Designing a minibinder against an NADH dehydrogenase assembly factor

The target is NADH dehydrogenase [ubiquinone] 1 alpha subcomplex assembly factor 3, from Chlamydomonadales: MSKMSGYYAGGFYINNVQVPGSVLVSHDMYFMWRPRRISEVTPDSLMLLEVLKPAPEVLVLGTGATPQKLPPAVREYLQRLGMRVEVLDSRNATGYFNVLNDEGRAVVGALLVADPEARMPENLPDAQEPLWDRAPLMQRSGTI

The starting design is a helical minibinder of 64 residues: MLEKNKRILKAKIKKTGDPRLARQMEEYLKVAEELDAKGTEKSKEAAIEVLEDTLYKIQNGALN

In silico complex, binder last:
Amino acid sequence: MSKMSGYYAGGFYINNVQVPGSVLVSHDMYFMWRPRRISEVTPDSLMLLEVLKPAPEVLVLGTGATPQKLPPAVREYLQRLGMRVEVLDSRNATGYFNVLNDEGRAVVGALLVADPEARMPENLPDAQEPLWDRAPLMQRSGTI
Amino acid sequence: MLEKNKRILKAKIKKTGDPRLARQMEEYLKVAEELDAKGTEKSKEAAIEVLEDTLYKIQNGALN
Repeated sequence: MSKMSGYYAGGFYINNVQVPGSVLVSHDMYFMWRPRRISEVTPDSLMLLEVLKPAPEVLVLGTGATPQKLPPAVREYLQRLGMRVEVLDSRNATGYFNVLNDEGRAVVGALLVADPEARMPENLPDAQEPLWDRAPLMQRSGTI
Repeated sequence: MLEKNKRILKAKIKKTGDPRLARQMEEYLKVAEELDAKGTEKSKEAAIEVLEDTLYKIQNGALN
């Protein structure tokens, strides 16, 4: 079971594991998530909702350090998927995700990092020059 | 790229001695395969991201 156990400026703690950046979390899995700010949250960025099992009923959107409005395109997308959405700042979103997940609801948390400018850890495993050309997934940095 | 990363993850699954970790890796592989099966450019890009992130998590001891 995924438990949001903390957060910090550059990421989150999930089951006490430090995960840098934004995260998308289901009841038993987590994914590193590309958006760092609300303007980057698009239907494409949420495509995991279409393949996760069990089919999610609720999205908890964490908007980062402060509450932000849900983009209209994302609201329409979630309506087409038949999903409810709760929009909170990321701190409150972690708590709400845990409550719903502990109740056995089919919840997904899509949680923006608090500091969009926080550095990501450097390398992927077995990194090679072609992998470095995919910087949009991971930012190269010397810090978390 | 997609097929390369699938092969790498499958090899790691076979080599891991921890059945719980292997099952976790298999669940991430399934998600990537379902994204790939959707057949669009966007879904294949998402599948690549899942595989790369899973390999990163394995390397850093961060898989669930």

The site on the target includes a largely hydrophobic stretch from Met29 to Met32, a helical face from Asp44 to Val51, and neighboring strands and loops. The binder meets it mainly with its second and third helices and its C-terminal tail. All structures and binding changes here come from calculation, and no experiment has checked them. Each step is made on, and compared with, the template, meaning the best design so far.

1. What does V31E do to the binder's second helix, where Val31 rests against the target's Met29 and Phe31? The design is predicted to bind far more weakly. No reliable bound arrangement emerges, so the new contacts are unknown. Burying a carboxylate among hydrophobic side chains is probably too costly.

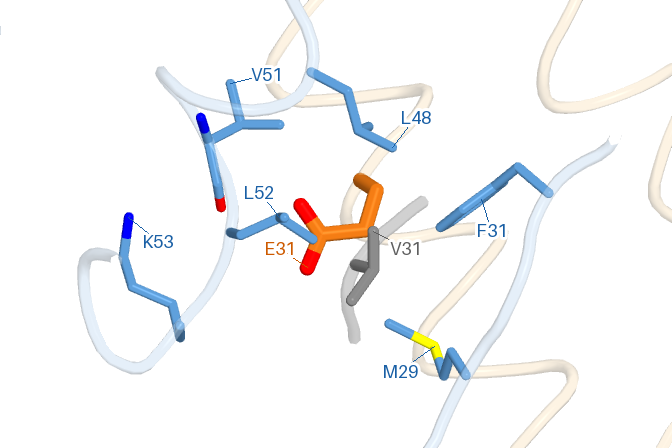
V31E is shown with target Met29, Phe31, Val51 and Leu52, with the old side chain gray, the new one orange and target residues blue. Here and below, any dashes link polar atoms that lie close in one sampled model; only those that persist from model to model count as bonds in the text.

2. How does D53A fare, given that Asp53 in the third helix lies against the target's Met32? It ranks worse. Alanine hardly reaches Met32, and the binder moves, gaining hydrogen bonds at its tail while its Glu27 leaves target Met29. This position seems to need more reach than a methyl group offers.

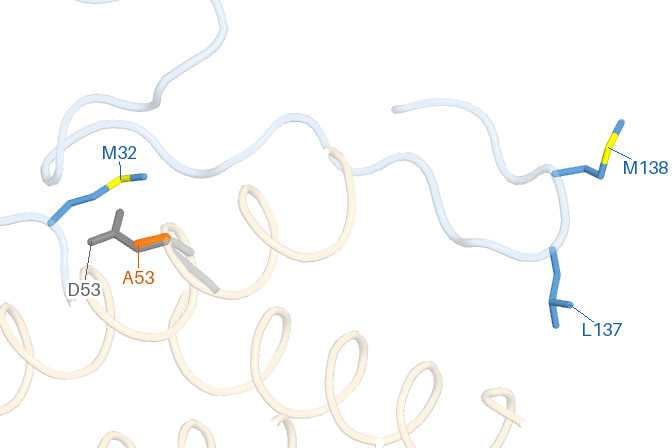
D53A is shown with target Met32, Leu137 and Met138.

3. What about K42A, which trims a third-helix lysine touching the target's Asp44? The prediction is essentially unchanged. Alanine only grazes target Asp44 and Met47, so the lysine apparently contributes little despite the opposite charge nearby.

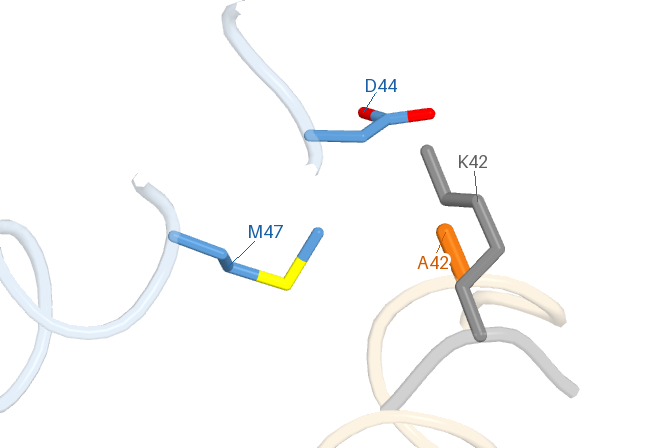
K42A is shown with target Asp44 and Met47.

4. Lys38, in the second helix, leans on the target's Met47 and forms a salt bridge with its Glu50; what follows from K38Y? The calculation disfavors it. Tyrosine touches and hydrogen-bonds to Glu50 but gives up Met47. A neutral hydroxyl is probably a poor substitute for the charge pair.

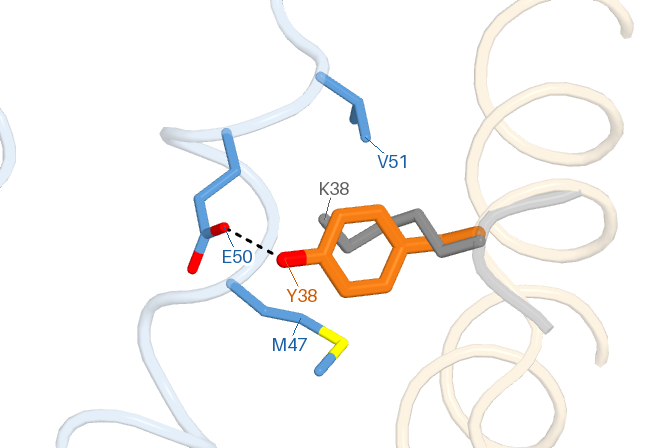
K38Y is shown with target Met47, Glu50 and Val51.

5. What happens when E27Q+E34A removes two acids from the second helix? Glu27 touches the target's Met29, while Glu34 touches its Val51 and pairs with its Lys53. The predicted effect is positive, and this design becomes the template. In a slightly different placement, Gln27 keeps Met29 and hydrogen-bonds to target Asp28, while Ala34 keeps Val51 without the salt bridge. An amide may suit Asp28 better than another acid does, but neither replacement can be credited separately.

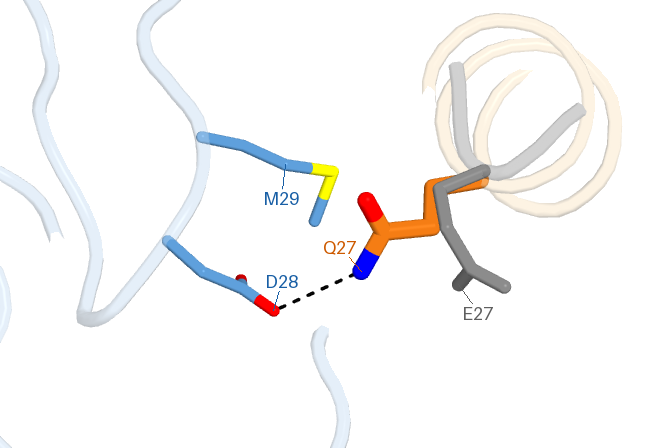
E27Q is shown with target Asp28 and Met29.

6. How does the third helix take E49Q+Y56F, where Glu49 meets the target's Arg34 and Tyr56 meets its Met32 and Leu124? The design ranks about level with the template, which stays. The binder adjusts, Gln49 hydrogen-bonds to Arg34, and Phe56 retains Met32 but not Leu124. The changes could each be harmless or could cancel out.

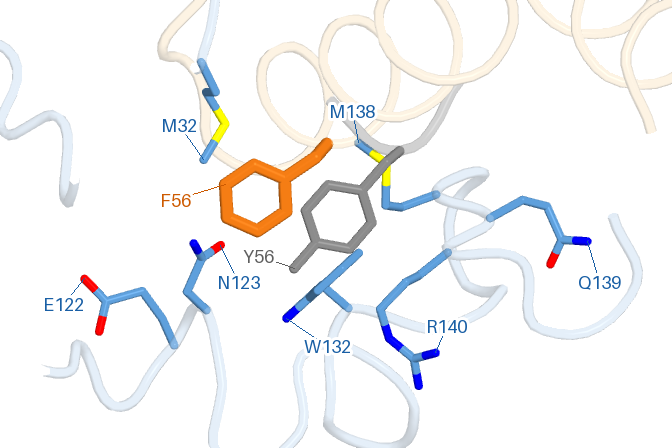
Y56F is shown with target Met32, Asn123, Trp132 and Arg140.

7. Lys57, in the same helix, lies along the target's Tyr30 and hydrogen-bonds to its backbone; what does K57I bring? It is predicted to bind worse. Isoleucine still touches Tyr30 but cannot make that bond, which is the likely cost. The binder also moves, its Ala62 reaching target Val17 and its Asn64 releasing the backbone of target Asp28.

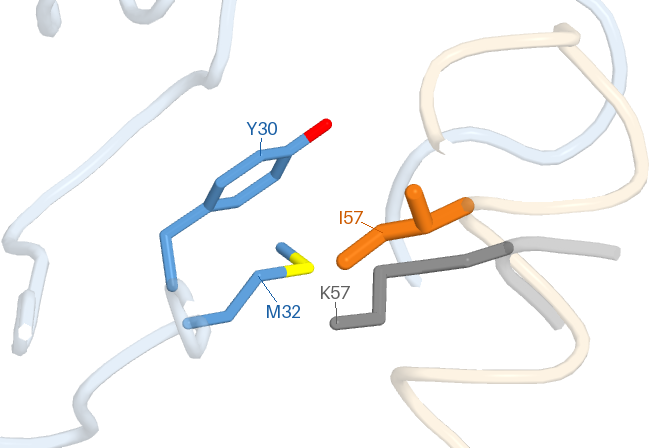
K57I is shown with target Tyr30 and Met32.

8. And E49Q alone, at the glutamate beside the target's Arg34? The calculation shows no real preference. With some repositioning, Gln49 stays against Arg34 and hydrogen-bonds to the backbone of target Met32. The charge looks dispensable here, and by inference so does the Tyr56 hydroxyl removed in step 6.

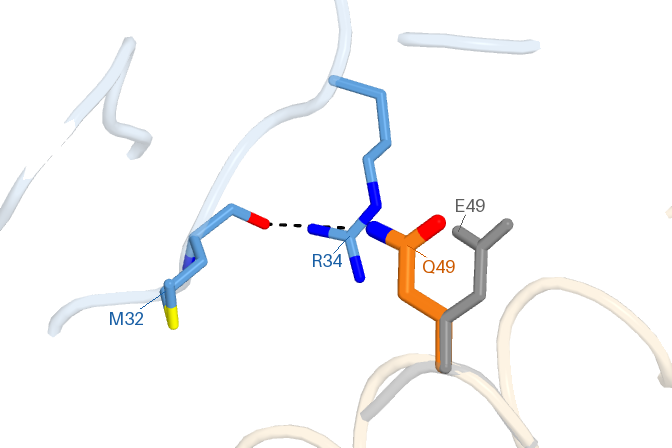
E49Q is shown with target Met32 and Arg34.

9. What comes of Y28R, when Tyr28 in the second helix covers the target's Met29, Tyr30 and Phe31 and hydrogen-bonds to the Tyr30 backbone? The predicted effect is negative. Arginine preserves the bond but nestles only against Phe31, and the binder's Val31 loses both its partners. New polar contacts from the third helix do not compensate, suggesting that the ring helps organize the hydrophobic center.

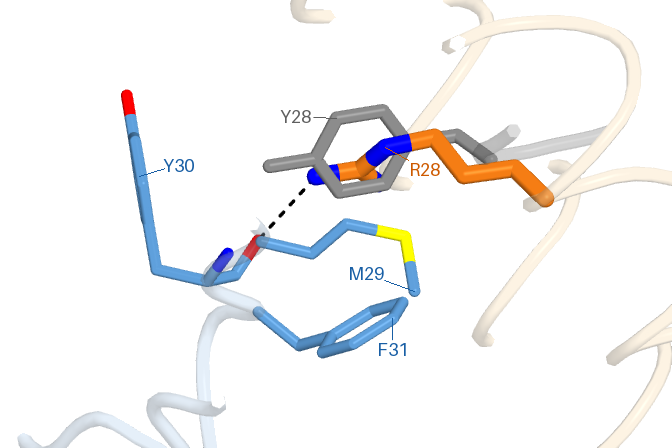
Y28R is shown with target Met29, Tyr30 and Phe31.

10. Where does L35V+N64V lead? Leu35, in the second helix, spans the target's Met47 and Val51, and the terminal Asn64 hydrogen-bonds to the backbone of its Asp28. The design ranks far worse. Val35 reaches only Met47, while Val64 settles among target residues including Ile14, Val17 and Tyr30. The displaced binder loses its Lys38 salt bridge and its Tyr56 contact with target Met32. A loosened hold on the target helix is plausible, though either replacement could be responsible.

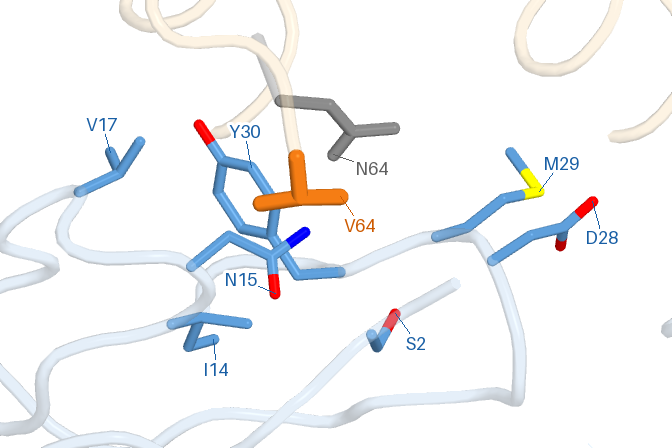
N64V is shown with target Ile14, Val17, Asp28 and Tyr30, with the old binder overlaid on the new pose.

11. What is the effect of V50N+K57D in the third helix, where Val50 touches the target's Phe31 and Lys57 bonds to its Tyr30 backbone? The pair is disfavored by the calculation. The binder sits differently, with Asn50 against target Leu48 and Asp57 touching Met32 and hydrogen-bonding to Tyr30. Losing a hydrophobic contact and reversing a charge could both hurt, and this step cannot separate them.

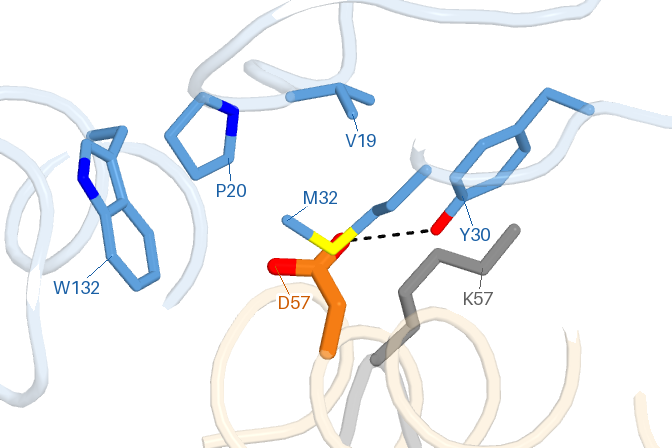
K57D is shown with target Val19, Tyr30 and Met32, with the old binder overlaid on the new pose.

12. In the tail, Ala62 hydrogen-bonds through its backbone to the target's Tyr30; how does A62I compare? Predicted binding is about the same, so the template stays. Isoleucine keeps the bond and adds target Val17, a contact apparently too modest to matter by itself.

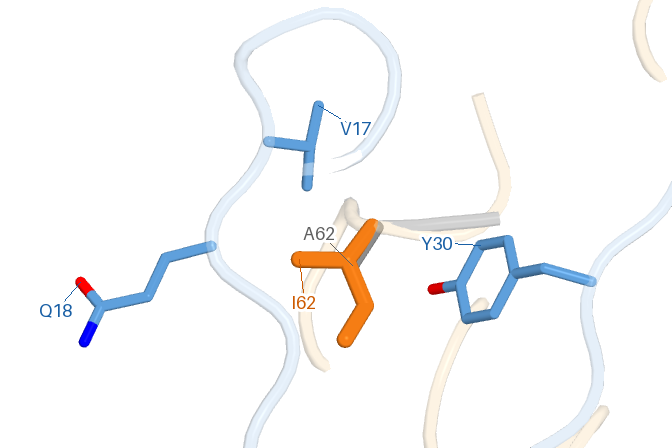
A62I is shown with target Val17, Gln18 and Tyr30, with the old binder overlaid on the new pose.

13. What should we expect from Q27A+N60D? Gln27 engages the target's Asp28 and Met29, and Asn60, in the third helix, touches its Leu124. The design is predicted to bind more weakly. Ala27 keeps only Met29, Asp60 meets target Leu137 instead, and the tail releases Asp28 as the binder moves. The missing glutamine bond may matter, but so may a new charge beside leucine.

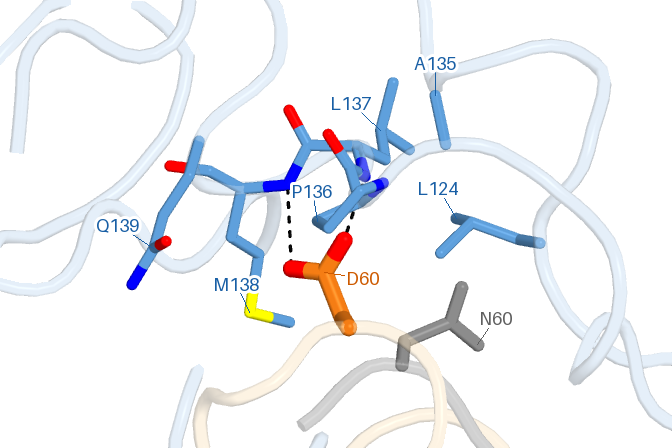
N60D is shown with target Leu124, Pro136 and Leu137.

14. The tail's Leu63 merely brushes the target's Tyr30, so what does L63W change? It ranks worse. Tryptophan finds no lasting partner, and the binder moves, losing the bond between its Asn64 and target Asp28. The extra bulk may disturb the tail, although the contacts do not settle the cause.

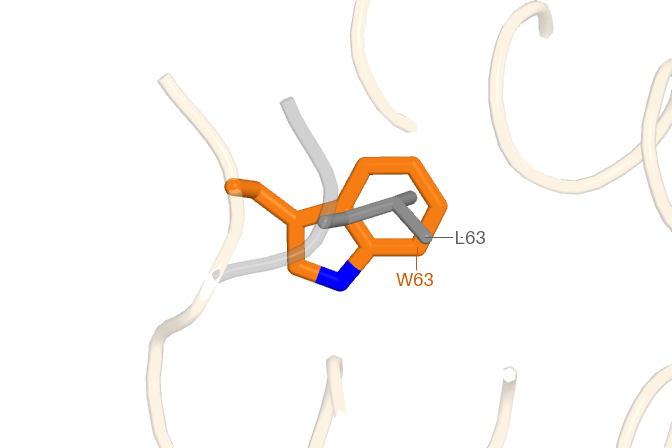
L63W is shown with the old binder overlaid on the new pose and no target residue near enough to draw.

15. How does V31L play out at the valine resting on the target's Met29 and Phe31? The predicted effect is negative. Leucine keeps both and adds target Val51 and Leu52, but the binder's Val50 loses Phe31 and its Tyr56 loses Met32. The larger side chain probably props the third helix away.

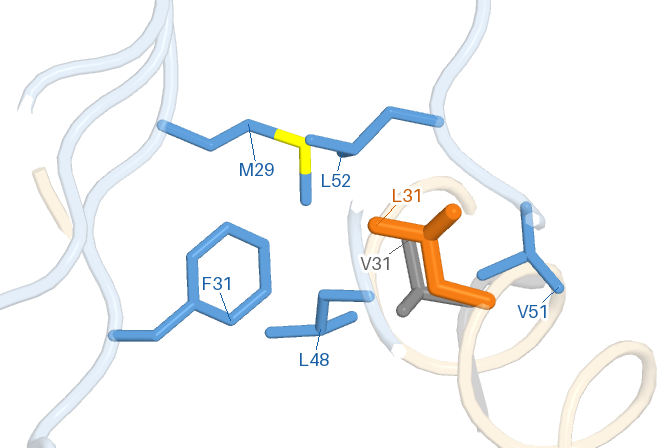
V31L is shown with target Met29, Phe31, Val51 and Leu52.

16. What does A62M make of the tail alanine whose backbone bonds to the target's Tyr30? It is predicted to bind more tightly and becomes the template. Methionine keeps that bond and lies across both Val17 and Val19 of the target, although the binder resettles and its Asn64 lets go of Asp28. The long, flexible side chain reaches a second valine that isoleucine misses, which may explain the difference.

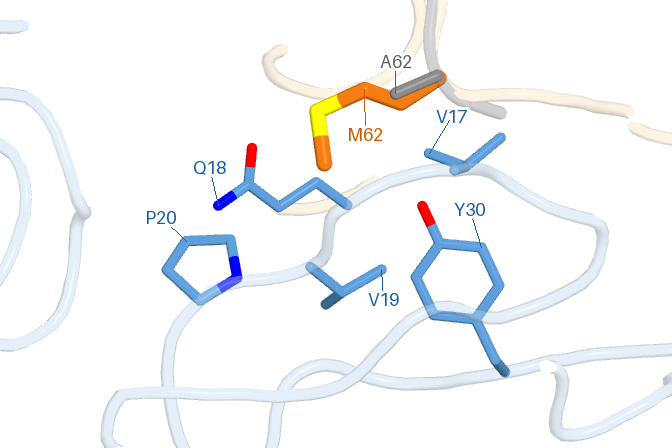
A62M is shown with target Val17, Val19 and Tyr30, with the old binder overlaid on the new pose.

17. Does anything change with N5Y, at a first-helix asparagine with no persistent target contact? The calculation favors it, and it is carried into the template. With some movement of the binder, Tyr5 meets the target's Trp132. This aromatic pairing probably extends the interface to an outlying loop.

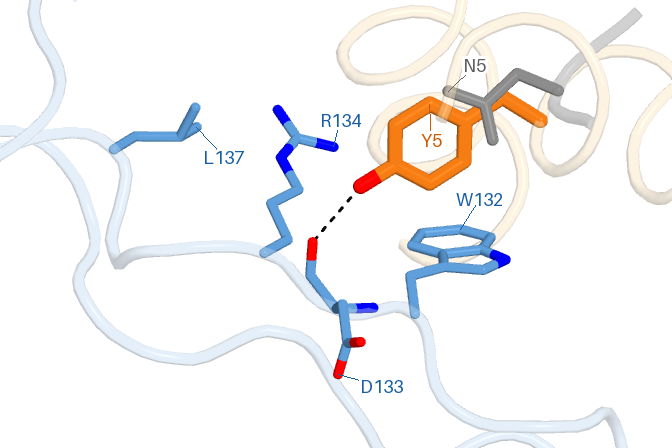
N5Y is shown with target Trp132, Asp133, Arg134 and Leu137.

18. Asp53 now touches the target's Met32 and forms salt bridges with its Arg34 and Arg140; what does D53E do? It ranks about the same and is not kept. Glutamate trades the salt bridges for contact with target Phe31 and a hydrogen bond to the Met32 backbone. Nearby, the binder's Tyr56 gains target Pro125 while its Lys57 loses Met32, so the exchanges seem to balance.

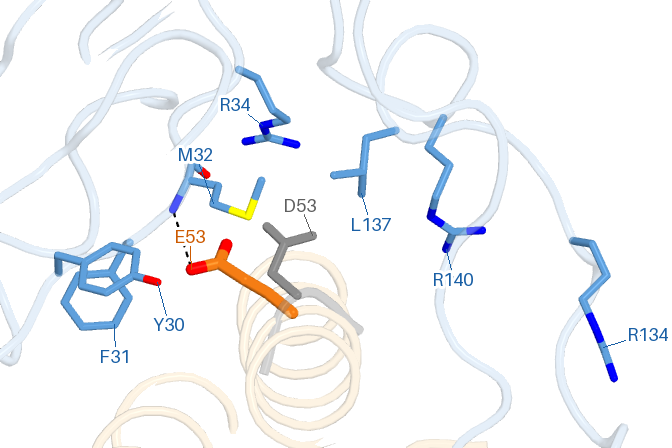
D53E is shown with target Phe31, Met32, Arg34 and Arg140.

The best design, from step 17, carries N5Y+E27Q+E34A+A62M and is predicted to bind far better than the starting design, with a confidently modelled interface: MLEKYKRILKAKIKKTGDPRLARQMEQYLKVAEALDAKGTEKSKEAAIEVLEDTLYKIQNGMLN

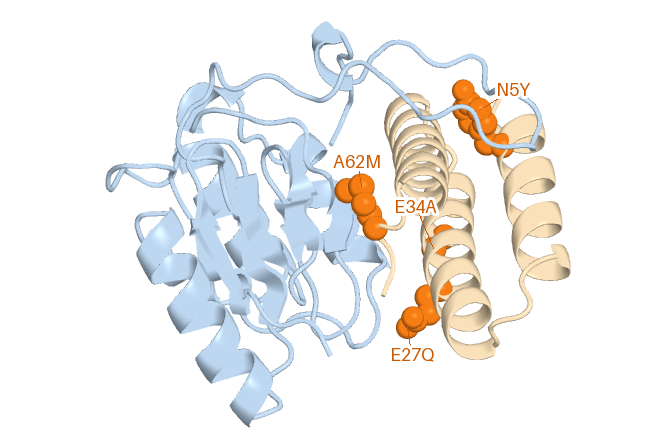
The final complex is shown with the target pale blue, the binder pale orange and side chains that differ from the start as orange spheres.

What, then, does this target want? The predictions favor a closely fitted hydrophobic center over its Met29, Tyr30 and Phe31, with an aromatic residue at binder position 28 and a small valine at 31. Leu35 and Val50 are sensible to keep, though each is tested only in a pair. Around that center, they favor lysine at 38 for target Glu50, lysine at 57 for the Tyr30 backbone, and either acid at 53 to reach Met32. The predicted gains come at the edges, from Gln27 and Ala34 together, methionine at 62 over the target's two valines, and tyrosine at 5 against its Trp132. Binder positions 42, 49 and 56 tolerate the replacements tried. What the predictions advise against is charge or extra bulk at 31, arginine at 28, alanine at 53, tryptophan at 63, and trading the polar links of Lys38 or Lys57 for uncharged bulk.